Designing a nanobody against a surface-adhesin protein E-like domain

The target is a surface-adhesin protein E-like domain-containing protein from unclassified Betaproteobacteria: MKLIYFCCLLVFYSKAFAEWRQITKDDEKIYFVESNFIVPHLNDRRMAKELHELRNISEDGVTSLRIRSEFNCKMKETRILAMDKVAGEMGVGKIISFQEEPSEWESINNDKSRNEVLNFVCSK

The starting nanobody, numbered sequentially, is: EVQLVESGGGLVQTGDSLRLSCAASGSIIGISSSAWFRQAPGKQRELVARVSRSGSIDYADFAKVRFTISRDTAKQTVYLQMSSLRPEDTAVYYCAVNYRGTTYWGQGTQVTVSS

Computed backbone of the complex, before any changes:
């Protein structure tokens, strides 16, 4: 098999990778959003996929979080719909625990990083 | 208050099949997310397969072809059907259920696959 043909086969065989856009960072983590999967909802809400890259490995080996979130753009609130805790950078690696129960709505007042994420998500 | 009990592990040979079972106390299967994880000695725990509350199924890449997760709400049991077993599948397999914001873990069942 020729190298050029082999590269084309690899592209077809590979699963689509998420396109993570870095939004901001703070002392604890770097915040990403998958910009192609922001889904509008009724009442000025958005569903989005977030990725948090942790600056420090947790005790259980978590280095990144893949998060499905909902944002209330009017009330400036967010909640987690689902979360995967991953041992691996950029959400690539072993899932070592997960949560699929929606969290309570949380106000993001006074949180600069989360406000930047909300502003990005809600601009779409 | 949720208790999970795994069974069905054991020693098998390469190419064999096994079915793992996870019996849940109470009537939570069908209204919770269920999963199988595994952990080999000296390795990080990893997701094998999960089924969401709504019934959506997700598999780790190594499991997609060879393993099938299912659940039986009448028996309150979650299953992992494993086929074409390989030595690298040797691990303790854990059942997990995410219910009302808490993840409950079973005690684990050992699966050992010899050459």
């Amino acid at each position: 098999m020729k190298l050029i043909y082999f590269c084309c086969l690899l592209v077809f065989y590979s699963k689509a990778f998420a396109e993570w856009r870095q939004i901001t960072k703070d002392d604890e983590k770097i915040y990403f959003v998958e910009s192609n999967f922001i889904v509008p909802h009724l009442n000025d809400r958005r569903m989005a996929k977030e990725l948090h890259e942790l600056r420090n490995i947790s005790e259980d080996g978590v280095t990144s979080l893949r998060i499905r979130s909902e944002f209330n753009c009017k009330m400036k609130e967010t909640r987690i719909l689902a979360m995967d805790k991953v041992a691996g950078e950029m959400g690539v690696g072993k899932i070592i625990s997960f949560q699929e129960e929606p969290s309570e709505w949380e106000s993001i007042n006074n949180d600069k990083s989360r406000n930047e994420v909300l502003n990005f998500v809600c601009s779409k | 208050e949720v208790q999970l009990v795994e069974s069905g592990g054991g020693l098998v040979q390469t190419g064999d099949s096994l079915r793992l079972s996870c019996a849940a106390s109470g009537s939570i299967i069908g209204i919770s997310s269920s999963a199988w994880f595994r952990q080999a000695p000296g390795k990080q725990r990893e997701l094998v397969a999960r089924v969401s509350r709504s019934g959506s199924i997700d598999y780790a890449d190594f499991a997609k072809v060879r393993f099938t997760i299912s659940r039986d709400t009448a028996k309150q049991t979650v299953y992992l059907q494993m086929s074409s077993l390989r030595p690298e599948d040797t691990a303790v397999y854990y059942c997990a259920v995410n219910y009302r914001g808490t993840t409950y873990w079973g005690q684990g069942t050992q699966v050992t696959v010899s050459s």

All structures and outcomes here are model-based predictions, untested by experiment.

Q: Binder N98, in CDR3, rests against target Q99 and hydrogen-bonds to the backbone of target E100. Could N98W tighten the predicted hold over the baseline, the best design so far?

A: No, the predicted hold is far looser. No reliable pose emerges. The bulky indole probably cannot fit where the small amide meets the target backbone.

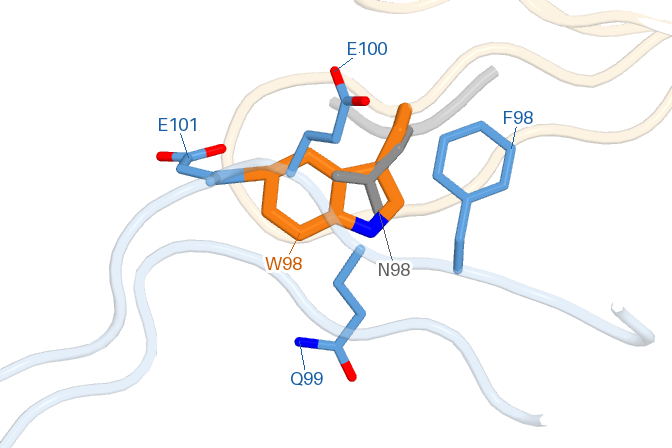
N98W beside target F98, Q99, E100 and E101, with the old side chain gray, the new one orange and target residues blue. The close-ups each come from a single predicted structure, whose polar contacts are dashed; the text follows the consensus of the predictions, so the two can differ.

Q: R100, in the binder's CDR3, grazes target E101. How should the R100K variant rank in predicted binding?

A: Level with the baseline, which stays. Lysine keeps both the positive charge and the marginal contact.

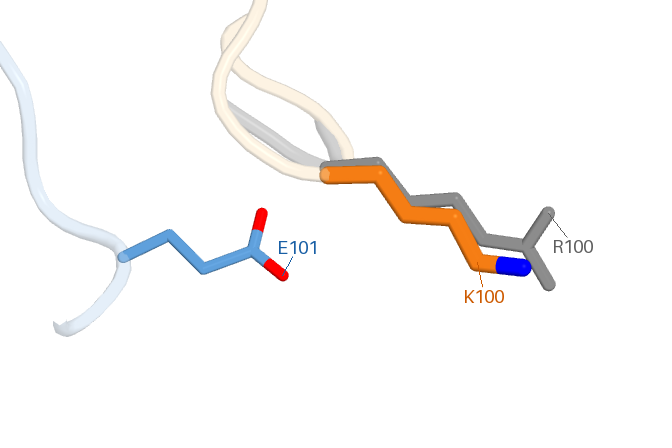
R100K near target E101.

Q: R50V and R100A remove two binder arginines. R100 grazes target E101, while CDR2's R50 salt-bridges target D84, lies against target F98 and sits near the like-charged target R66. Claim: predicted binding is about unchanged. True or false?

A: False; it is far worse, with no dependable pose. Losing the D84 salt bridge is a plausible cause, though the swaps are not separated here.

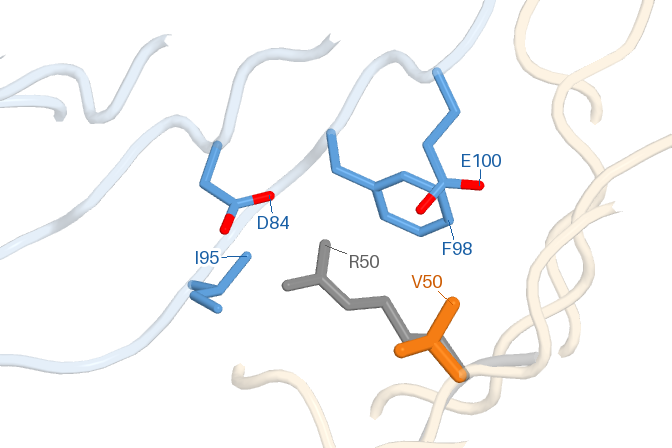
R50V, overlaid on the earlier pose, with target D84, I95, F98 and E100.

Q: Binder I31, in CDR1, only brushes target E101. Where does the I31G variant stand in predicted binding?

A: Level, so the baseline is unchanged. Glycine makes no lasting contact, while binder G101 gains a backbone hydrogen bond to target E101. The isoleucine seems dispensable.

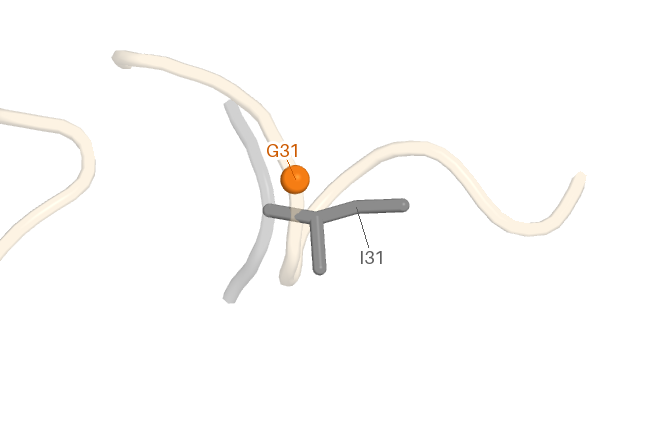
I31G, with no target residue close enough to draw.

Q: R50I alone replaces the binder arginine that meets target D84 and F98. Is predicted binding better or worse?

A: Far worse, again without a reliable pose. Isoleucine could suit an aromatic neighbor but cannot pair with aspartate, so arginine's charge and reach probably matter.

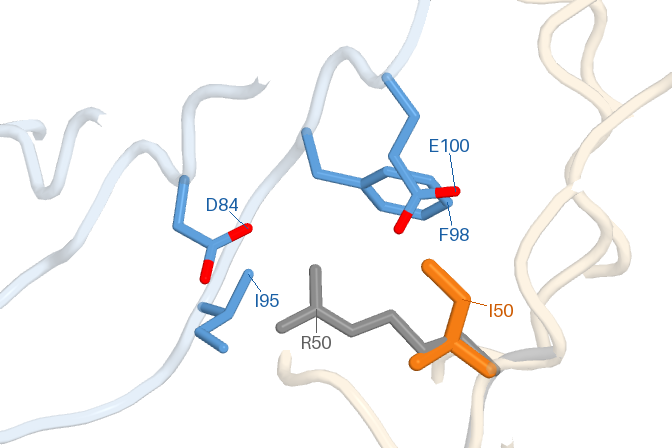
R50I, overlaid on the earlier pose, with target D84, I95, F98 and E100.

Q: Binder I31 skims target E101, and S52, in CDR2, skims target E100. True or false: the I31L, S52R variant is predicted to outperform the baseline.

A: False, they tie, and neither swap is kept. L31 has no steady contact. Binder R52 and R50 both press against and salt-bridge target E100, and R50 is no longer close to target R66. These favorable-looking contacts do not explain the tie.

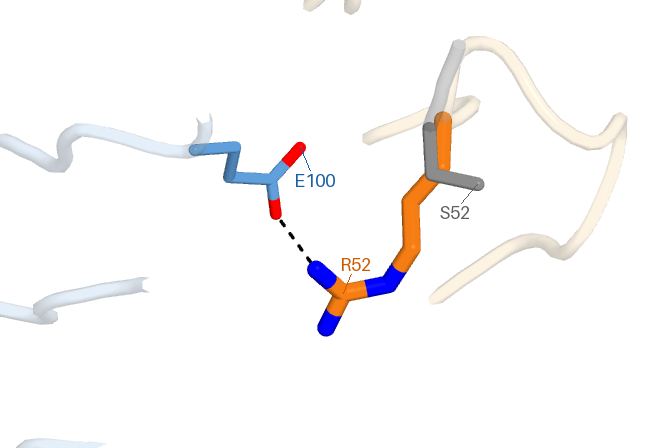
S52R near target E100.

Q: Could S52R alone, replacing the binder serine that skims target E100, tighten the predicted hold?

A: Yes, and this variant becomes the baseline. R52 lies against target E100 and salt-bridges it, binder R50 adds its own bridge, and binder S32 contacts and hydrogen-bonds to target E101. Positive charge appears to suit this acidic loop, and I31L may have masked the benefit earlier.

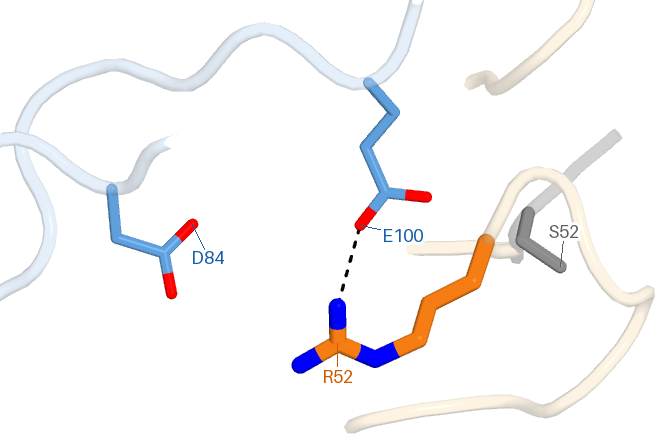
S52R with target D84 and E100.

Q: In the binder's CDR3, Y99 lightly touches target E101 and T102 lightly touches target Q99. How should the Y99L, T102A variant rank in predicted binding?

A: Above the baseline, so both swaps carry forward. L99 makes a backbone hydrogen bond to target E101, A102 still only grazes target Q99, and binder Q44 leaves target A87. Smaller side chains may let CDR3 settle closer, but neither swap can take sole credit.

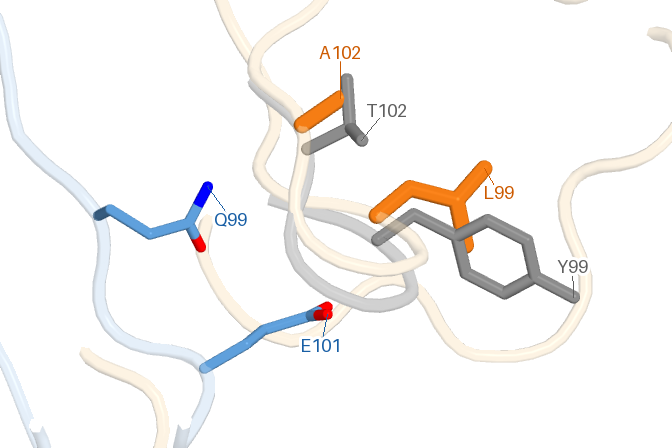
Y99L and T102A with target Q99 and E101.

Q: Binder I29, in CDR1, has no lasting target contact. Claim: the I29S variant and the baseline are predicted to bind about equally. True or false?

A: False; the variant is predicted to bind worse. Serine makes no steady contact either, but binder R53 loses its packing and backbone hydrogen bond with target E100. The effect is presumably indirect, perhaps through loop shape.

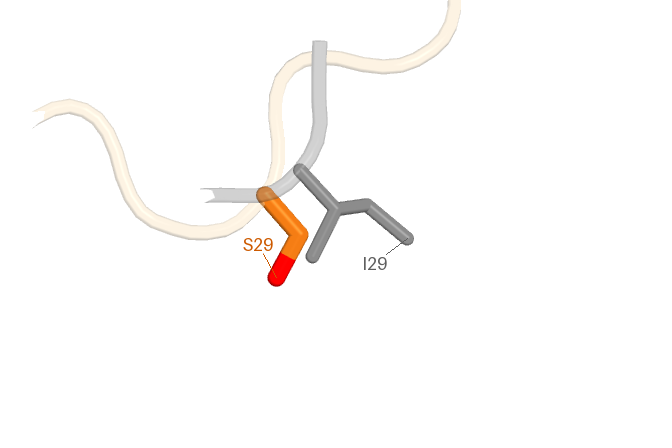
I29S, with no target residue within drawing range.

Q: Binder R52 salt-bridges target E100, while binder L99 and R100 make backbone hydrogen bonds to target E101. Where does the R52F, L99F, R100K variant stand in predicted binding?

A: Far behind, with no trustworthy pose. Phenylalanine cannot form a salt bridge at 52 and may crowd 99. R100K was neutral earlier, making the aromatic swaps likelier causes.

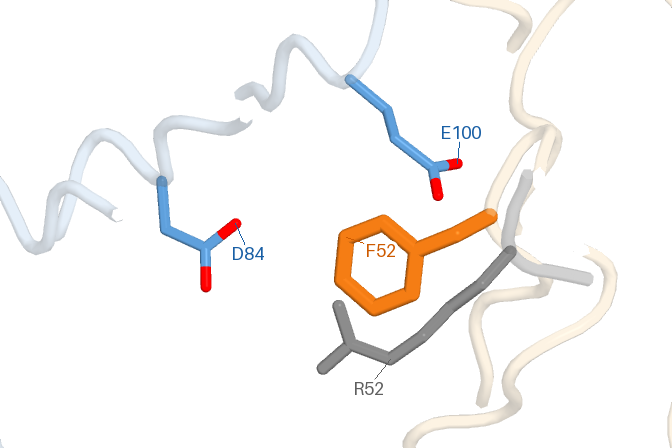
R52F with target D84 and E100.

Q: T103, in the binder's CDR3, hydrogen-bonds to the backbone of target F98. Does T103D leave predicted binding better or worse?

A: Far worse. Aspartate holds no steady contact. Binder R53 gains a salt bridge to target E101, but binder R50 loses its bridge to target E100, and packing on target F98 and E100 thins. A carboxylate probably cannot replace the hydroxyl as a hydrogen-bond donor and may be repelled by the acidic loop.

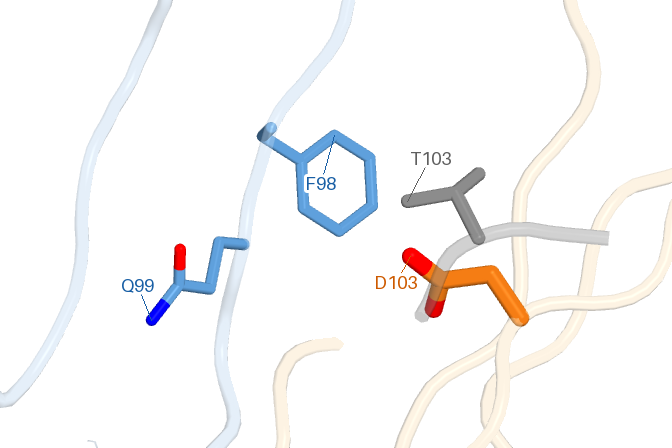
T103D with target F98 and Q99.

Q: Binder S33, in CDR1, and R50 lie against target F98. R50 also salt-bridges target D84 and, with binder R52, target E100. True or false: the S33H, R50Y, R52W variant is predicted to outperform the baseline.

A: False, it is predicted to fall far short, and no convincing pose forms. The rings remove both arginine charges and may overcrowd the site; their separate effects are unknown.

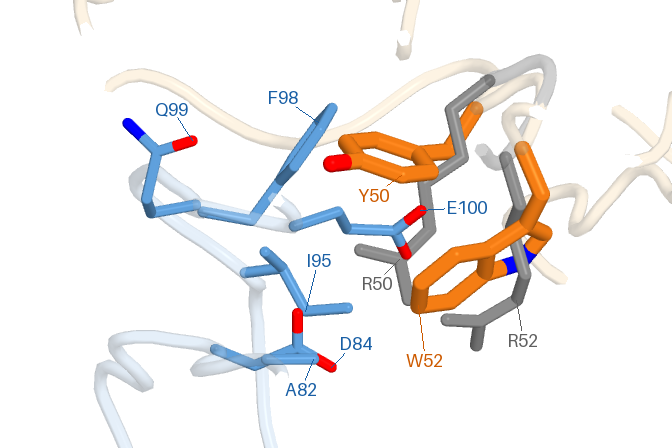
R50Y and R52W, overlaid on the earlier pose, with target D84, F98 and E100 among the residues drawn.

Q: Binder N98 now hydrogen-bonds to the backbone of target F98 and E100 and nestles against target F98, Q99 and E101. Could N98Q tighten the predicted hold?

A: No, it loosens. Glutamine keeps both hydrogen bonds but loses the E101 contact, and binder T103 loses its bond to target F98. The extra methylene probably disturbs a close fit.

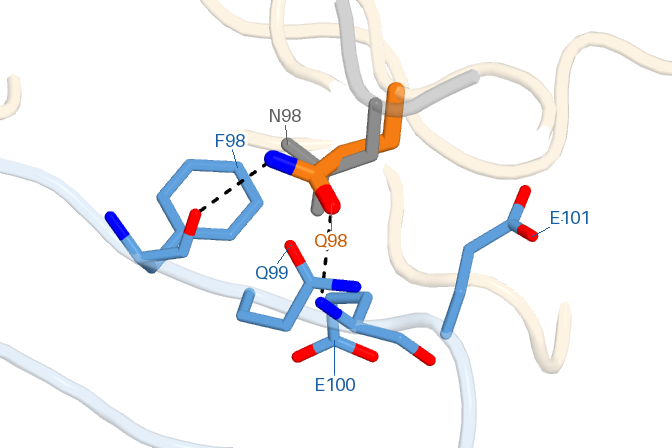
N98Q with target F98, Q99, E100 and E101.

Q: N98D keeps the size of that binder residue along target F98 to E101 but adds negative charge. How should this variant rank in predicted binding?

A: Far below the baseline. Aspartate retains only the target Q99 contact and E100 backbone bond, and binder S32, S33 and R53 lose packing too. Losing the amide donor and placing an acid near two glutamates both probably hurt.

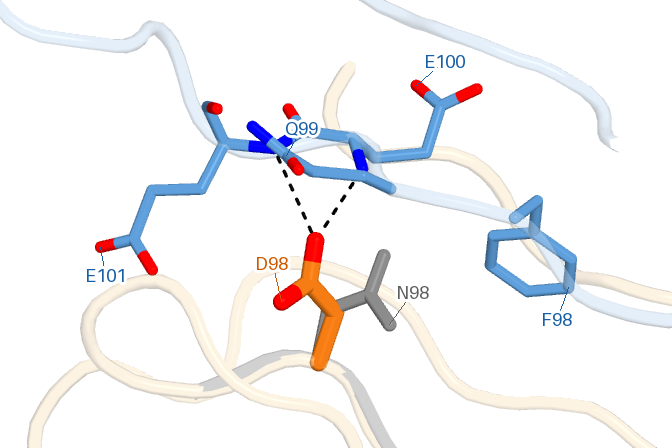
N98D with target F98, Q99, E100 and E101.

Q: Binder S32, in CDR1, hydrogen-bonds to target E101, and binder R52 salt-bridges target E100. Claim: the S32L, R52L variant matches the baseline in predicted binding. True or false?

A: False; it comes out worse. L32 merely grazes target E101, and L52 touches target E100 without a salt bridge. Binder R50's bridge to E100 and L99's bond to E101 also go. Nonpolar contact seems a poor substitute around these carboxylates.

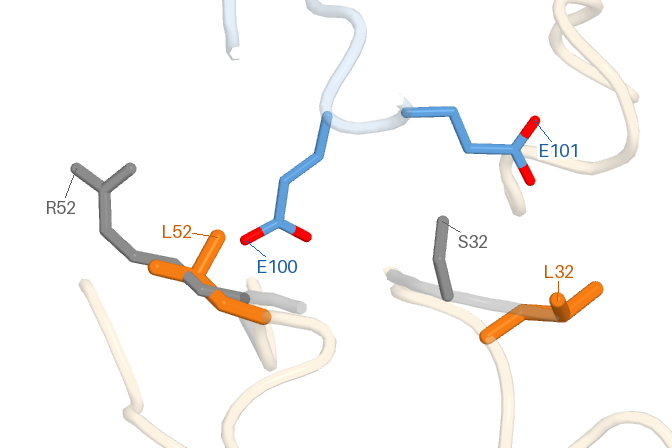
R52L and S32L with target E100 and E101.

Q: Binder S32 and the backbone of binder L99 both hydrogen-bond to target E101. Where does the S32K, L99Y variant stand in predicted binding?

A: Behind the baseline. K32 lies against target E101 without a salt bridge, Y99 loses steady contact, and binder R100 loses its backbone bond, although binder R53 gains a bridge to E101. This fits a preference for leucine at 99, but lysine may share the blame.

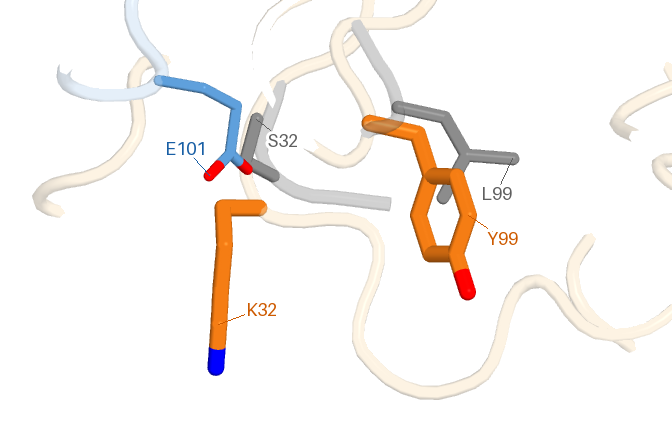
S32K and L99Y near target E101.

Q: G101, in the binder's CDR3, makes backbone hydrogen bonds to target Q99 and E101. Is predicted binding better or worse with G101I?

A: Worse. The bond to target Q99 survives, but binder residues 99, 100 and 101 all lose their backbone bonds to target E101. Branched isoleucine probably hinders a turn that glycine allows.

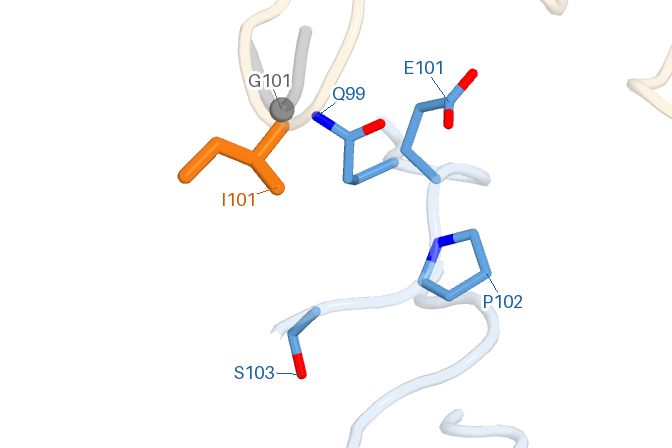
G101I with target Q99, E101, P102 and S103.

Q: Binder I29 has no steady contact, binder S33 rests on target F98, and binder A102 brushes target Q99. True or false: the I29S, S33V, A102S variant is predicted to outperform the baseline.

A: True, and it becomes the baseline with all three swaps. V33 packs against target F98 and E100, S102 skims target Q99 and E101, and S29 stays out of contact. The gain comes despite lost contacts, including binder E46's salt bridge to target K94. Since I29S alone hurt, valine's extra nonpolar surface is a plausible source, though it is not isolated.

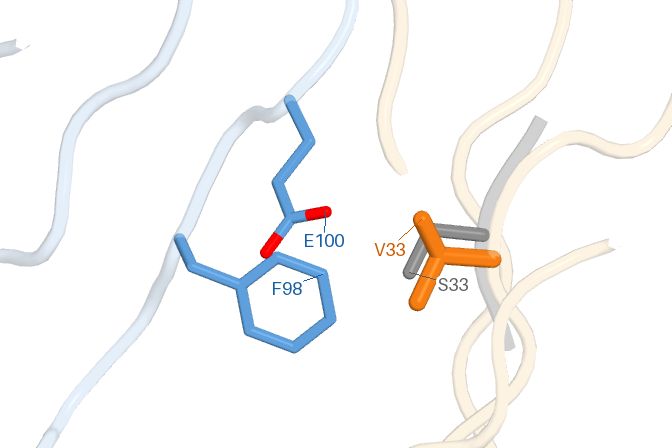
S33V with target F98 and E100.

Q: Binder N98 lies along target F98 to E101, bonding to the E100 backbone, and binder G101 makes backbone bonds to target Q99 and E101. Could N98Q with G101I tighten the predicted hold?

A: No, it is far looser. Q98 hydrogen-bonds to target Q99 instead, I101 only grazes the target, and binder L99 and R100 lose their bonds to target E101. Each swap hurt alone, and their costs appear to compound.

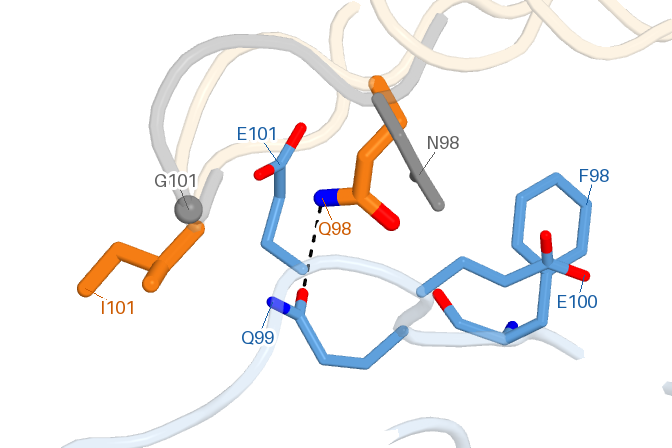
N98Q and G101I with target F98, Q99, E100 and E101.

The best design carries I29S, S33V, S52R, Y99L and T102S, and is predicted to bind far better than the start: EVQLVESGGGLVQTGDSLRLSCAASGSISGISVSAWFRQAPGKQRELVARVRRSGSIDYADFAKVRFTISRDTAKQTVYLQMSSLRPEDTAVYYCAVNLRGSTYWGQGTQVTVSS

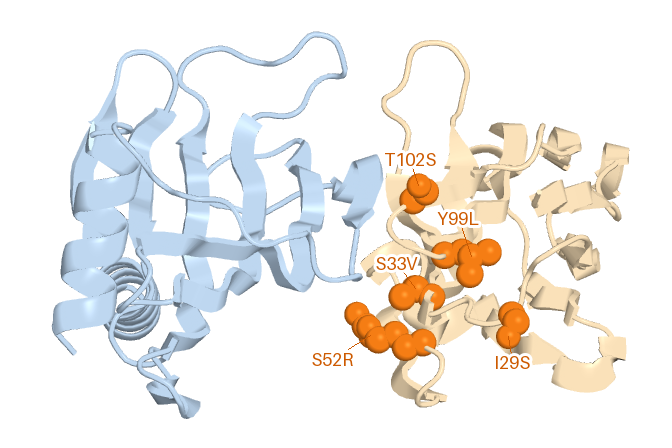
The final complex, with the target pale blue, the binder pale orange and side chains that differ from the start as orange spheres.

The predictions favor a binder that follows the target strand from K94 to Q99 and meets the acidic loop beyond it. Binder A35, F37, R45, E46 and L47, never varied, line that strand, and V33 adds compact nonpolar contact with target F98. Arginines at binder 50 and 52 suit target D84 and E100, and a small hydroxyl at 32 suits target E101. In CDR3, the predictions favor asparagine at 98, glycine at 101 and threonine at 103, with leucine at 99 and a small residue at 102 supported only in combination. They disfavor acids at binder 98 or 103, longer side chains at 98, bulk at 101, and uncharged replacements for arginine at 50 or 52.